Editing a minibinder against Nitrososphaera carbonic anhydrase

The target, carbonic anhydrase from Nitrososphaera: MSFKFGTAINCIDGRTQQRVIDYMVQNHDVDGVDMITFPGADGMFSSQERAVEVELARRAVSISVERHNSKVIAVVGHHDCAGNPVDKERHYMHIRRAVEKVQSWGLPTRIIGLYVNDEWQIEQVSQILLT

The starting binder, a 63-residue minibinder: SSAEANRALDEIDEILDRLEARGSEGDKRMIREMLAVVDRYLETKNVEDLKRAIERGRAQLAQ

In silico complex, binder last:
Amino acid sequence: MSFKFGTAINCIDGRTQQRVIDYMVQNHDVDGVDMITFPGADGMFSSQERAVEVELARRAVSISVERHNSKVIAVVGHHDCAGNPVDKERHYMHIRRAVEKVQSWGLPTRIIGLYVNDEWQIEQVSQILLT
Amino acid sequence: SSAEANRALDEIDEILDRLEARGSEGDKRMIREMLAVVDRYLETKNVEDLKRAIERGRAQLAQ
Repeated sequence: MSFKFGTAINCIDGRTQQRVIDYMVQNHDVDGVDMITFPGADGMFSSQERAVEVELARRAVSISVERHNSKVIAVVGHHDCAGNPVDKERHYMHIRRAVEKVQSWGLPTRIIGLYVNDEWQIEQVSQILLT
Repeated sequence: SSAEANRALDEIDEILDRLEARGSEGDKRMIREMLAVVDRYLETKNVEDLKRAIERGRAQLAQ
């Protein structure tokens, strides 16, 4: 059996990345995660000024899906995010918008929204299933 | 999704920023109401609900 990839659009914040990887390995049947990082990655999709970063994310995710056959794409927000300094409920809104934006890319891969909370535990915010 | 819905959600995000910066009890209630409208929008796709939320948020900011 070949290596199973996931994909994550995640913050650059080093406190979060291993936790997200571990969650996806444990819960989403992947062996590893292509980590695509931007400051405040969840809020990036809600900012008109960051459209270039969103396009760079789209290109990287497309490679992850097309070349690695990635089985799941996560969009990740987190507590205490310098690049998106908002409350948990606003993070949830931003993550849900980001998941819809990623869905609009038309990739044949299911999409999940994740939030790393103030106890550094993963909450699943949303899921878009492949049909 | 439609450009109209995205513009409305951007404006909601801006209104939420302003309400959070003020932080009165009325502002906090409006934040909760607007976030609930956004949650319903994700299922219903009814842009008019977003526009009504914007009107209410603007009215609260004018208080």

The site on the target is mainly a helical stretch from Glu89 to Gln103, where Met93 lies among charged residues such as Arg90, Arg96, Arg97 and Glu100, with Ser46, Gln48 and Asp87 nearby. The binder meets it with two helices. All structures and outcomes here come from computation, not experiment. Each trial edits the best binder so far, called the parent, and is judged against it.

Binder Asp10, in the first helix, hydrogen-bonds to target Gln48 and forms a salt bridge with target Arg97. Does p.Asp10Met improve or worsen binding? Prediction: It worsens it greatly. No reliable binding arrangement emerges, probably because methionine cannot replace the carboxylate's polar contacts.

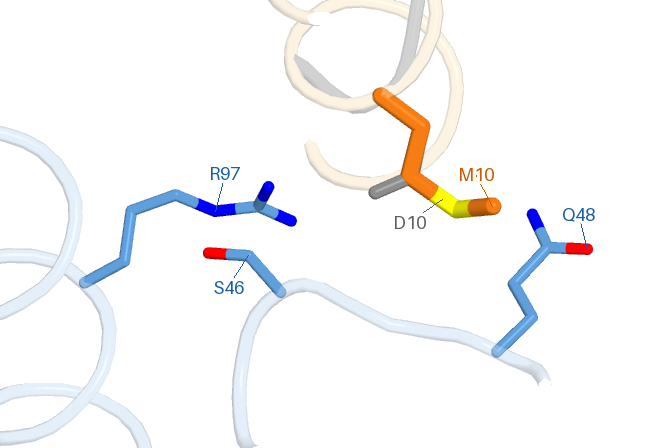
The p.Asp10Met edit on the parent's pose near target Ser46, Gln48 and Arg97, with the old side chain gray, the new one orange and target residues blue. These views use one predicted model apiece and draw its polar contacts as dashes; a bond that most other predictions lack is treated as absent in the text.

Binder Leu35, in the second helix, rests against target Glu89 and Met93. Might p.Leu35Ala be expected to bind more poorly? Prediction: Yes, poorer binding is expected. The complex is uncertain, and alanine is presumably too short to cover Met93.

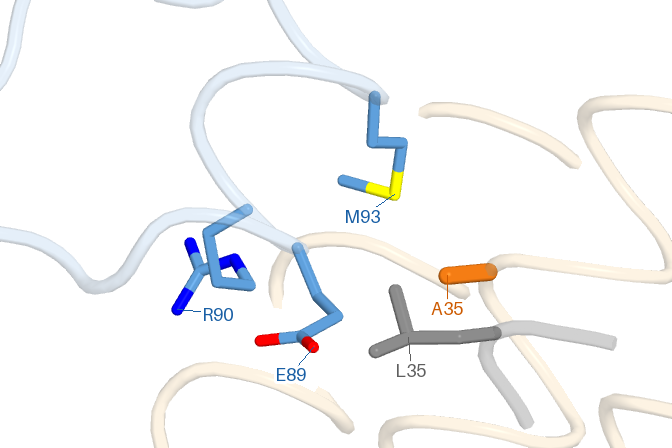
The p.Leu35Ala edit with target Glu89, Arg90 and Met93.

In the first helix, binder Leu9 lies against target Arg97, while binder Ile12 grazes target Met93. Would p.Leu9Tyr+p.Ile12Tyr be a step backward? Prediction: Yes, a long one. The binder finds no convincing placement. Two bulky, polar-tipped rings may crowd the interface, though neither can be blamed individually.

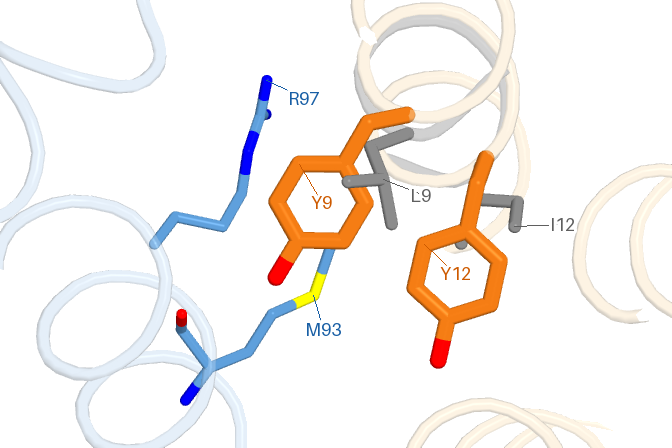
The p.Leu9Tyr+p.Ile12Tyr edits on the parent's pose, with target Met93 and Arg97.

The parent still has Leu9 against target Arg97. Could you say whether p.Leu9Asp is likely to hurt the interaction? Prediction: Yes, it likely hurts badly. No dependable complex is modelled. Aspartate beside arginine sounds attractive, but this position seems to need nonpolar surface against the arginine's carbon chain.

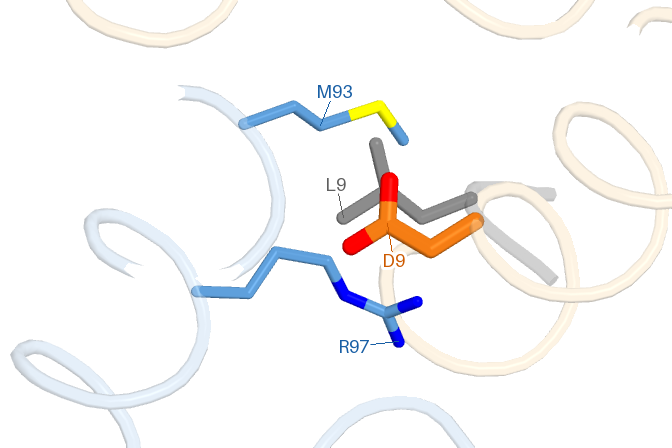
The p.Leu9Asp edit on the parent's pose, with target Met93 and Arg97.

Binder Asp17 and Glu20, in the first helix, both form salt bridges with target Arg90. Glu20 also leans on it and sits near the like-charged target Asp87. What is the effect of p.Asp17Asn+p.Glu20Gly on binding? Prediction: Strongly negative. The placement becomes unreliable, and losing both charges probably outweighs any relief from repulsion.

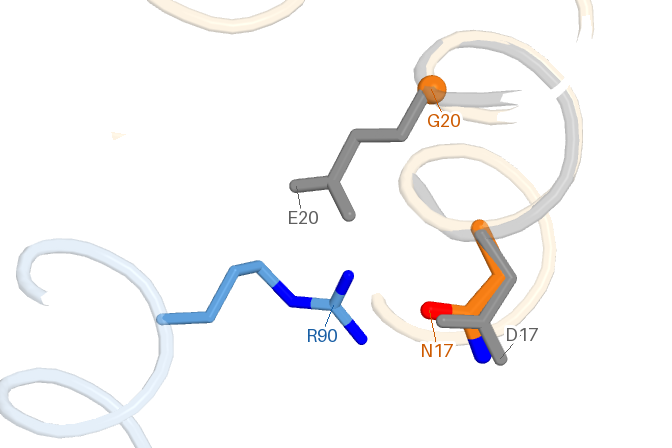
The p.Asp17Asn+p.Glu20Gly edits on the parent's pose, with target Arg90.

Binder Asp17 pairs with target Arg90, and binder Leu35 covers target Glu89 and Met93. Is p.Asp17Leu+p.Leu35Ile an upgrade or a downgrade? Prediction: A downgrade. With no trustworthy structure, the lost charge, the altered branching or both could be responsible.

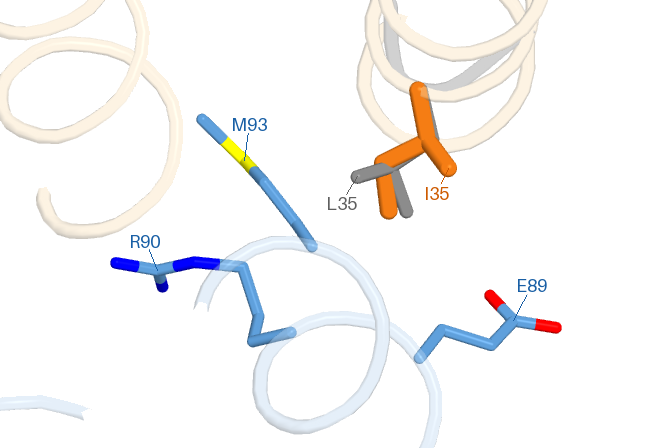
The p.Leu35Ile edit of this pair, with target Glu89, Arg90 and Met93, on the parent's pose.

Binder Leu16, in the first helix, sits against target Arg90. Can you tell whether p.Leu16Phe improves or worsens binding? Prediction: It improves it. Phe16 keeps that contact, while binder Glu20 stops packing against Arg90. A flat ring plausibly suits the arginine better than leucine does. This variant becomes the parent.

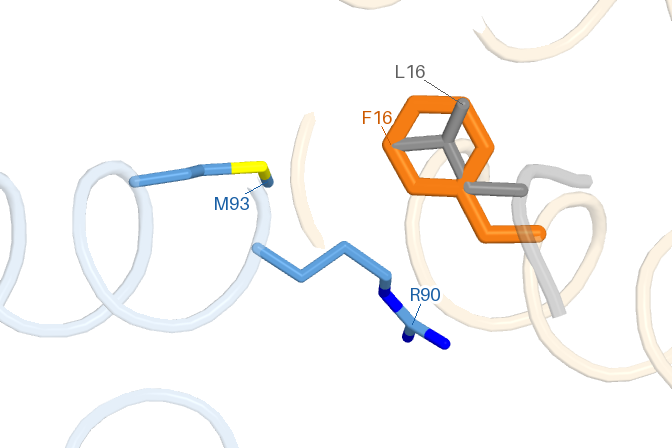
The p.Leu16Phe edit with target Arg90 and Met93.

Binder Leu9 touches target Arg97. One turn along, binder Asp13 contacts target His94 and Arg90, with hydrogen bonds to both and a salt bridge to the arginine. Might p.Leu9Phe+p.Asp13Glu bind more poorly? Prediction: No, it should bind much better. Phe9 spans target Arg97 and Glu100. Glu13 hydrogen-bonds to target Ser46 and His94, rests on Met93 and pairs with Arg97 instead of Arg90.

The binder shifts, bringing its Ile12 onto target Met93 and its Leu35 and Val38 into contact with target Arg96. Binder Asp10 loses target Gln48, and binder Lys45 loses target Glu100. A broader ring and a longer acid may together seat the helices better, but their shares cannot be separated. Both edits are carried forward.

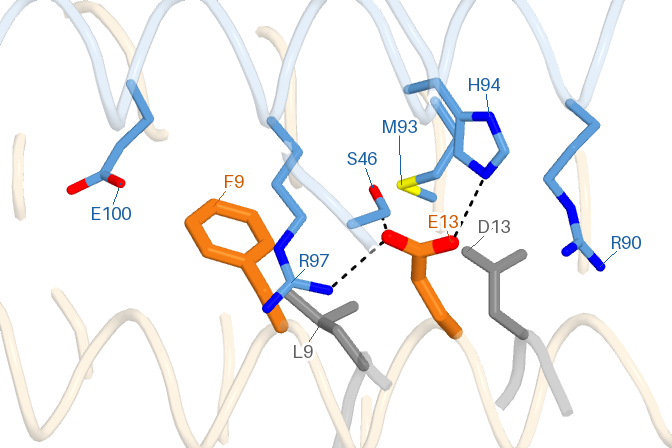
The p.Leu9Phe+p.Asp13Glu edits with target Ser46, Arg90, Met93, His94, Arg97 and Glu100.

Binder Glu11, in the first helix, has no lasting contact with the target. Would p.Glu11Leu be a step backward? Prediction: Yes, binding worsens sharply. No credible complex results, which the contacts do not explain.

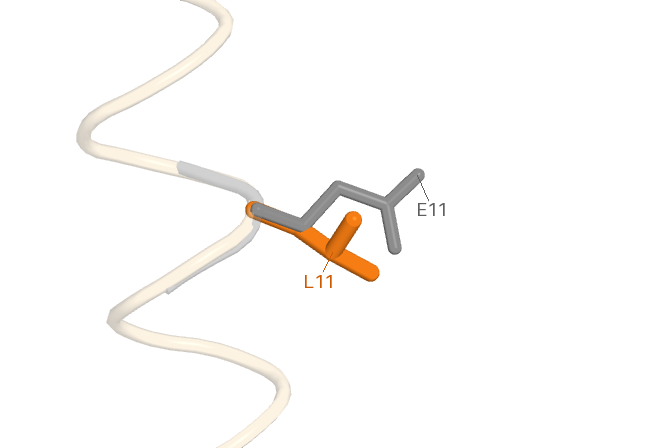
The p.Glu11Leu edit on the parent's pose, with no target residue close enough to draw.

Binder Asp17 retains its salt bridge with target Arg90. Is p.Asp17Glu likely to hurt the interaction? Prediction: Yes, severely. Glu17 pairs with target Arg96 instead. The charge is unchanged, so the side chain's length appears to matter too.

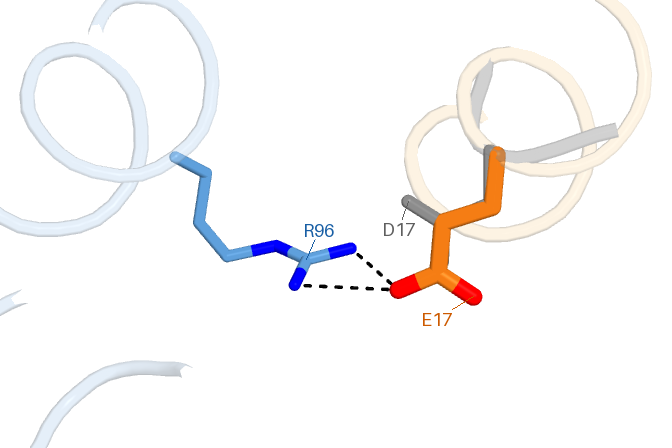
The p.Asp17Glu edit with target Arg96, the old binder laid onto the new pose.

The parent again offers Asp17 to target Arg90. In brief, what does p.Asp17Val do to binding? Prediction: The effect is very negative. The binder has no well-defined position. Valine cannot form the salt bridge and is a poor helix former, and either could contribute.

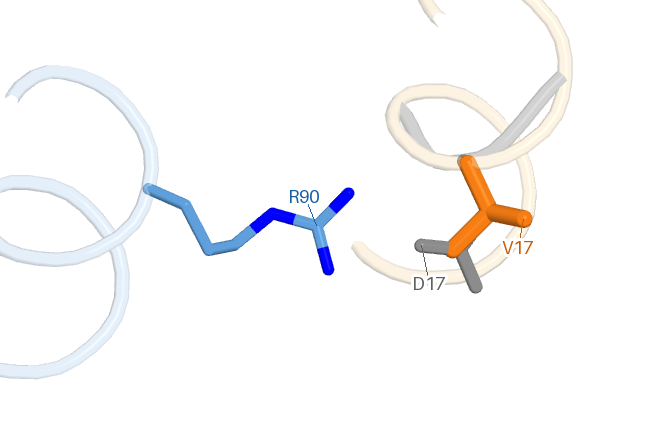
The p.Asp17Val edit on the parent's pose, with target Arg90.

Binder Ala5, early in the first helix, only brushes target Glu100. For binding, is p.Ala5Ile an upgrade or a downgrade? Prediction: An upgrade. Ile5 packs against Glu100, probably adding nonpolar contact along the glutamate's carbon chain. The edit joins the parent.

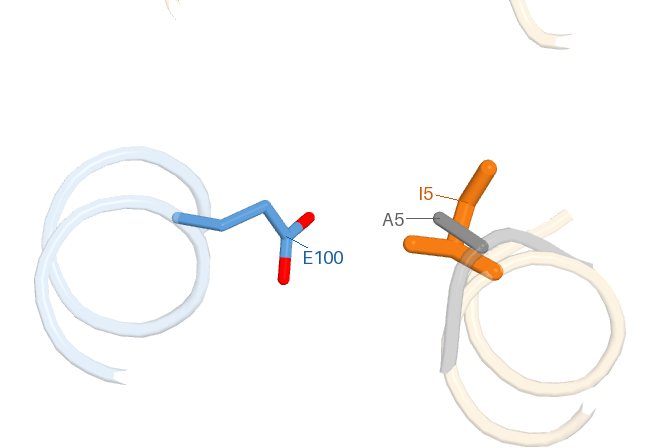
The p.Ala5Ile edit with target Glu100.

Binder Ile5 now rests on target Glu100. Does p.Ile5Gln improve or worsen binding? Prediction: It worsens it considerably. The binder sits differently, with Gln5 just skimming target Glu89. A flexible polar side chain apparently cannot stand in for isoleucine's compact packing.

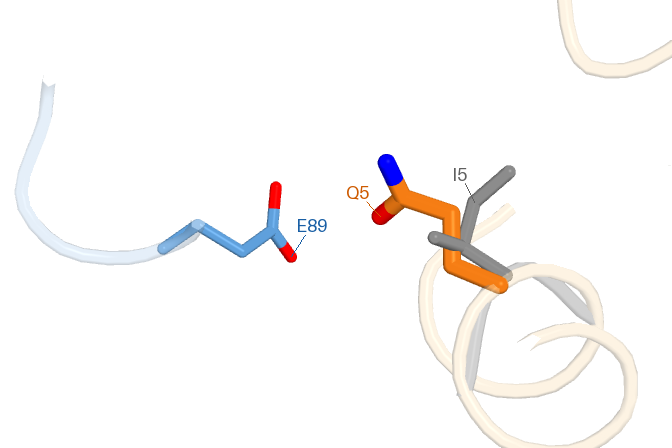
The p.Ile5Gln edit with target Glu89, the old binder laid onto the new pose.

Binder Ala36, in the second helix, makes glancing contact with target Arg96. Might p.Ala36Trp bind more poorly? Prediction: Yes, much poorer binding is expected. The binder adopts another orientation, in which Trp36 has no consistent target contact. The large ring may not fit the parent's arrangement.

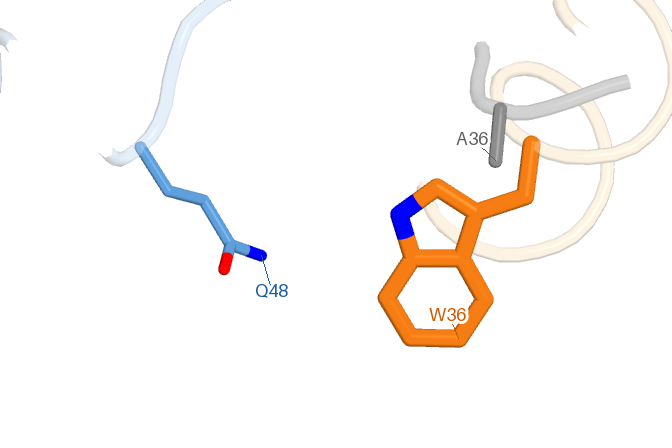
The p.Ala36Trp edit with target Gln48, the old binder laid onto the new pose.

Binder Phe9 lies across target Arg97 and Glu100, and binder Ile12 meets target Met93. Would p.Phe9Trp+p.Ile12Leu be a step backward? Prediction: Yes, binding worsens. Both positions keep their partners, and Trp9 adds target Arg96 and a hydrogen bond to Glu100. Binder Asp17, Leu35 and Tyr41 also gain contacts. However, binder Glu13 leaves target Met93, and Leu35 loses target Glu89 and its backbone hydrogen bond with Arg96. Local gains may cost fit elsewhere, though neither edit is isolated.

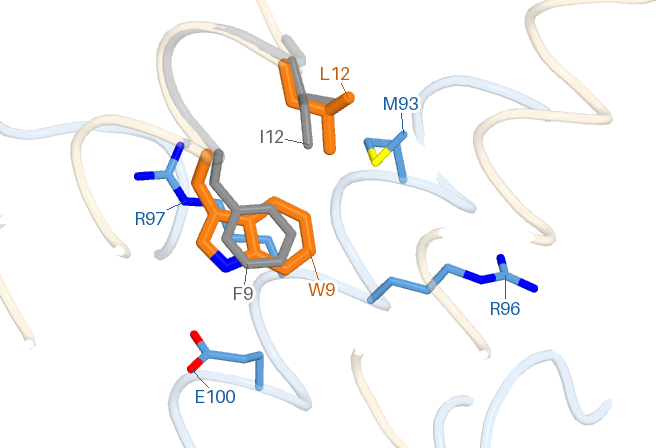
The p.Phe9Trp+p.Ile12Leu edits with target Met93, Arg96, Arg97 and Glu100.

Binder Phe9 covers target Arg97 and Glu100, while binder Asp17 pairs with target Arg90. Could you say whether p.Phe9Lys+p.Asp17Gly hurts the interaction? Prediction: Yes, it likely does great harm. No reliable arrangement appears. Positive charge beside Arg97 and loss of the salt bridge are both plausible causes.

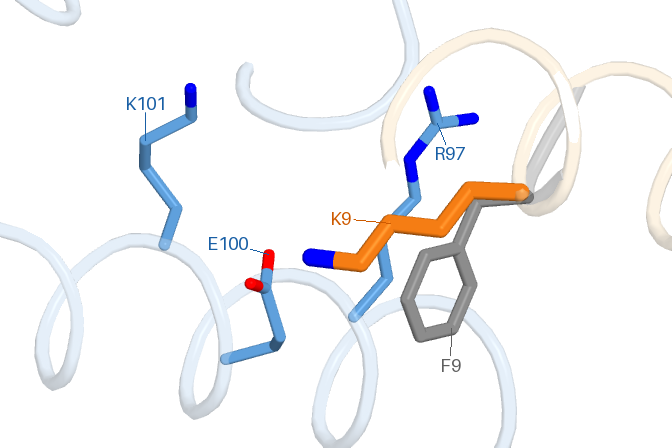
The p.Phe9Lys edit of this pair, with target Arg97, Glu100 and Lys101, on the parent's pose.

Binder Leu35 now contacts target Glu89, Tyr92 and Met93 and has a backbone hydrogen bond with target Arg96. What is the effect of p.Leu35Gln on binding? Prediction: Strongly negative. The complex is poorly defined. Like the alanine result, this suggests a need for a sizeable hydrophobic side chain here.

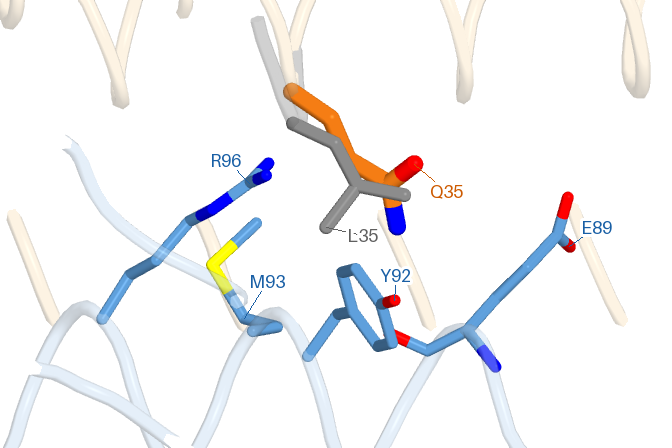
The p.Leu35Gln edit on the parent's pose, with target Glu89, Tyr92, Met93 and Arg96.

Binder Ile5 and Tyr41, on different helices, both press against target Glu100. Is p.Ile5Asp+p.Tyr41Arg an upgrade or a downgrade? Prediction: A steep downgrade. No convincing placement is found. Asp5 could repel Glu100, and Arg41 may not replace the ring's packing, but the two effects are entangled.

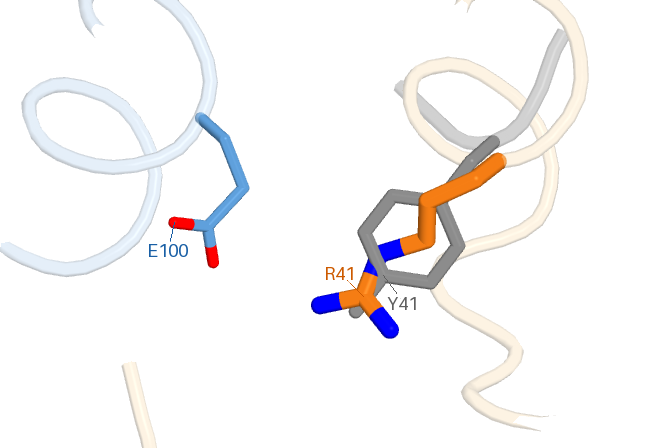
The p.Tyr41Arg edit of this pair, with target Glu100, on the parent's pose.

The best design overall carries p.Ala5Ile+p.Leu9Phe+p.Asp13Glu+p.Leu16Phe. It is predicted to bind far better than the starting binder, and its interface is modelled with confidence.

Its sequence: SSAEINRAFDEIEEIFDRLEARGSEGDKRMIREMLAVVDRYLETKNVEDLKRAIERGRAQLAQ

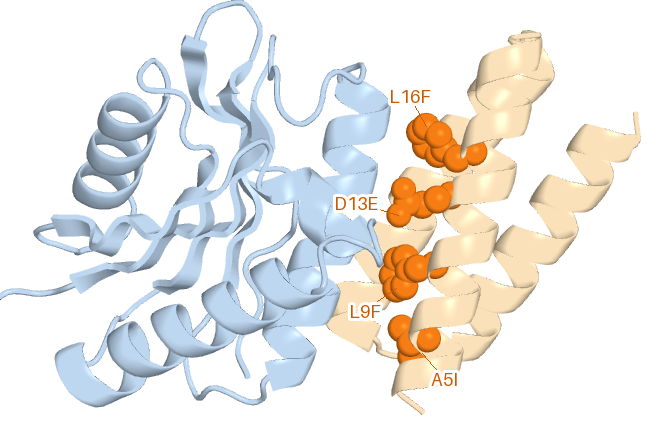
The final complex, with the target pale blue, the binder pale orange and side chains that differ from the start as orange spheres.

Against this target, the predictions favor nonpolar side chains laid over Met93 and the carbon chains of its charged neighbours. On the binder, that means Ile5 against target Glu100, Phe9 across target Arg97 and Glu100, and Phe16 and Leu35 over target Glu89 and Met93, with Phe16 also on Arg90. Binder Ile12, Val38, Tyr41 and Leu42 extend this surface, though none was edited alone.

The predictions also favor well-placed acids: binder Asp10 and Glu13 for target Arg97, with Glu13 also reaching Ser46 and His94, and binder Asp17 for target Arg90. Glu13 and Phe9 are supported only as a pair. Binder Glu20 and the untested Asp39 add salt bridges to target Arg90 and Arg96, respectively. The computed results argue against polar or charged replacements at binder positions 5, 9 and 35, shrinking Leu35, removing Asp10's charge, replacing Asp17 even with glutamate, and placing tryptophan at 36 or leucine at 11.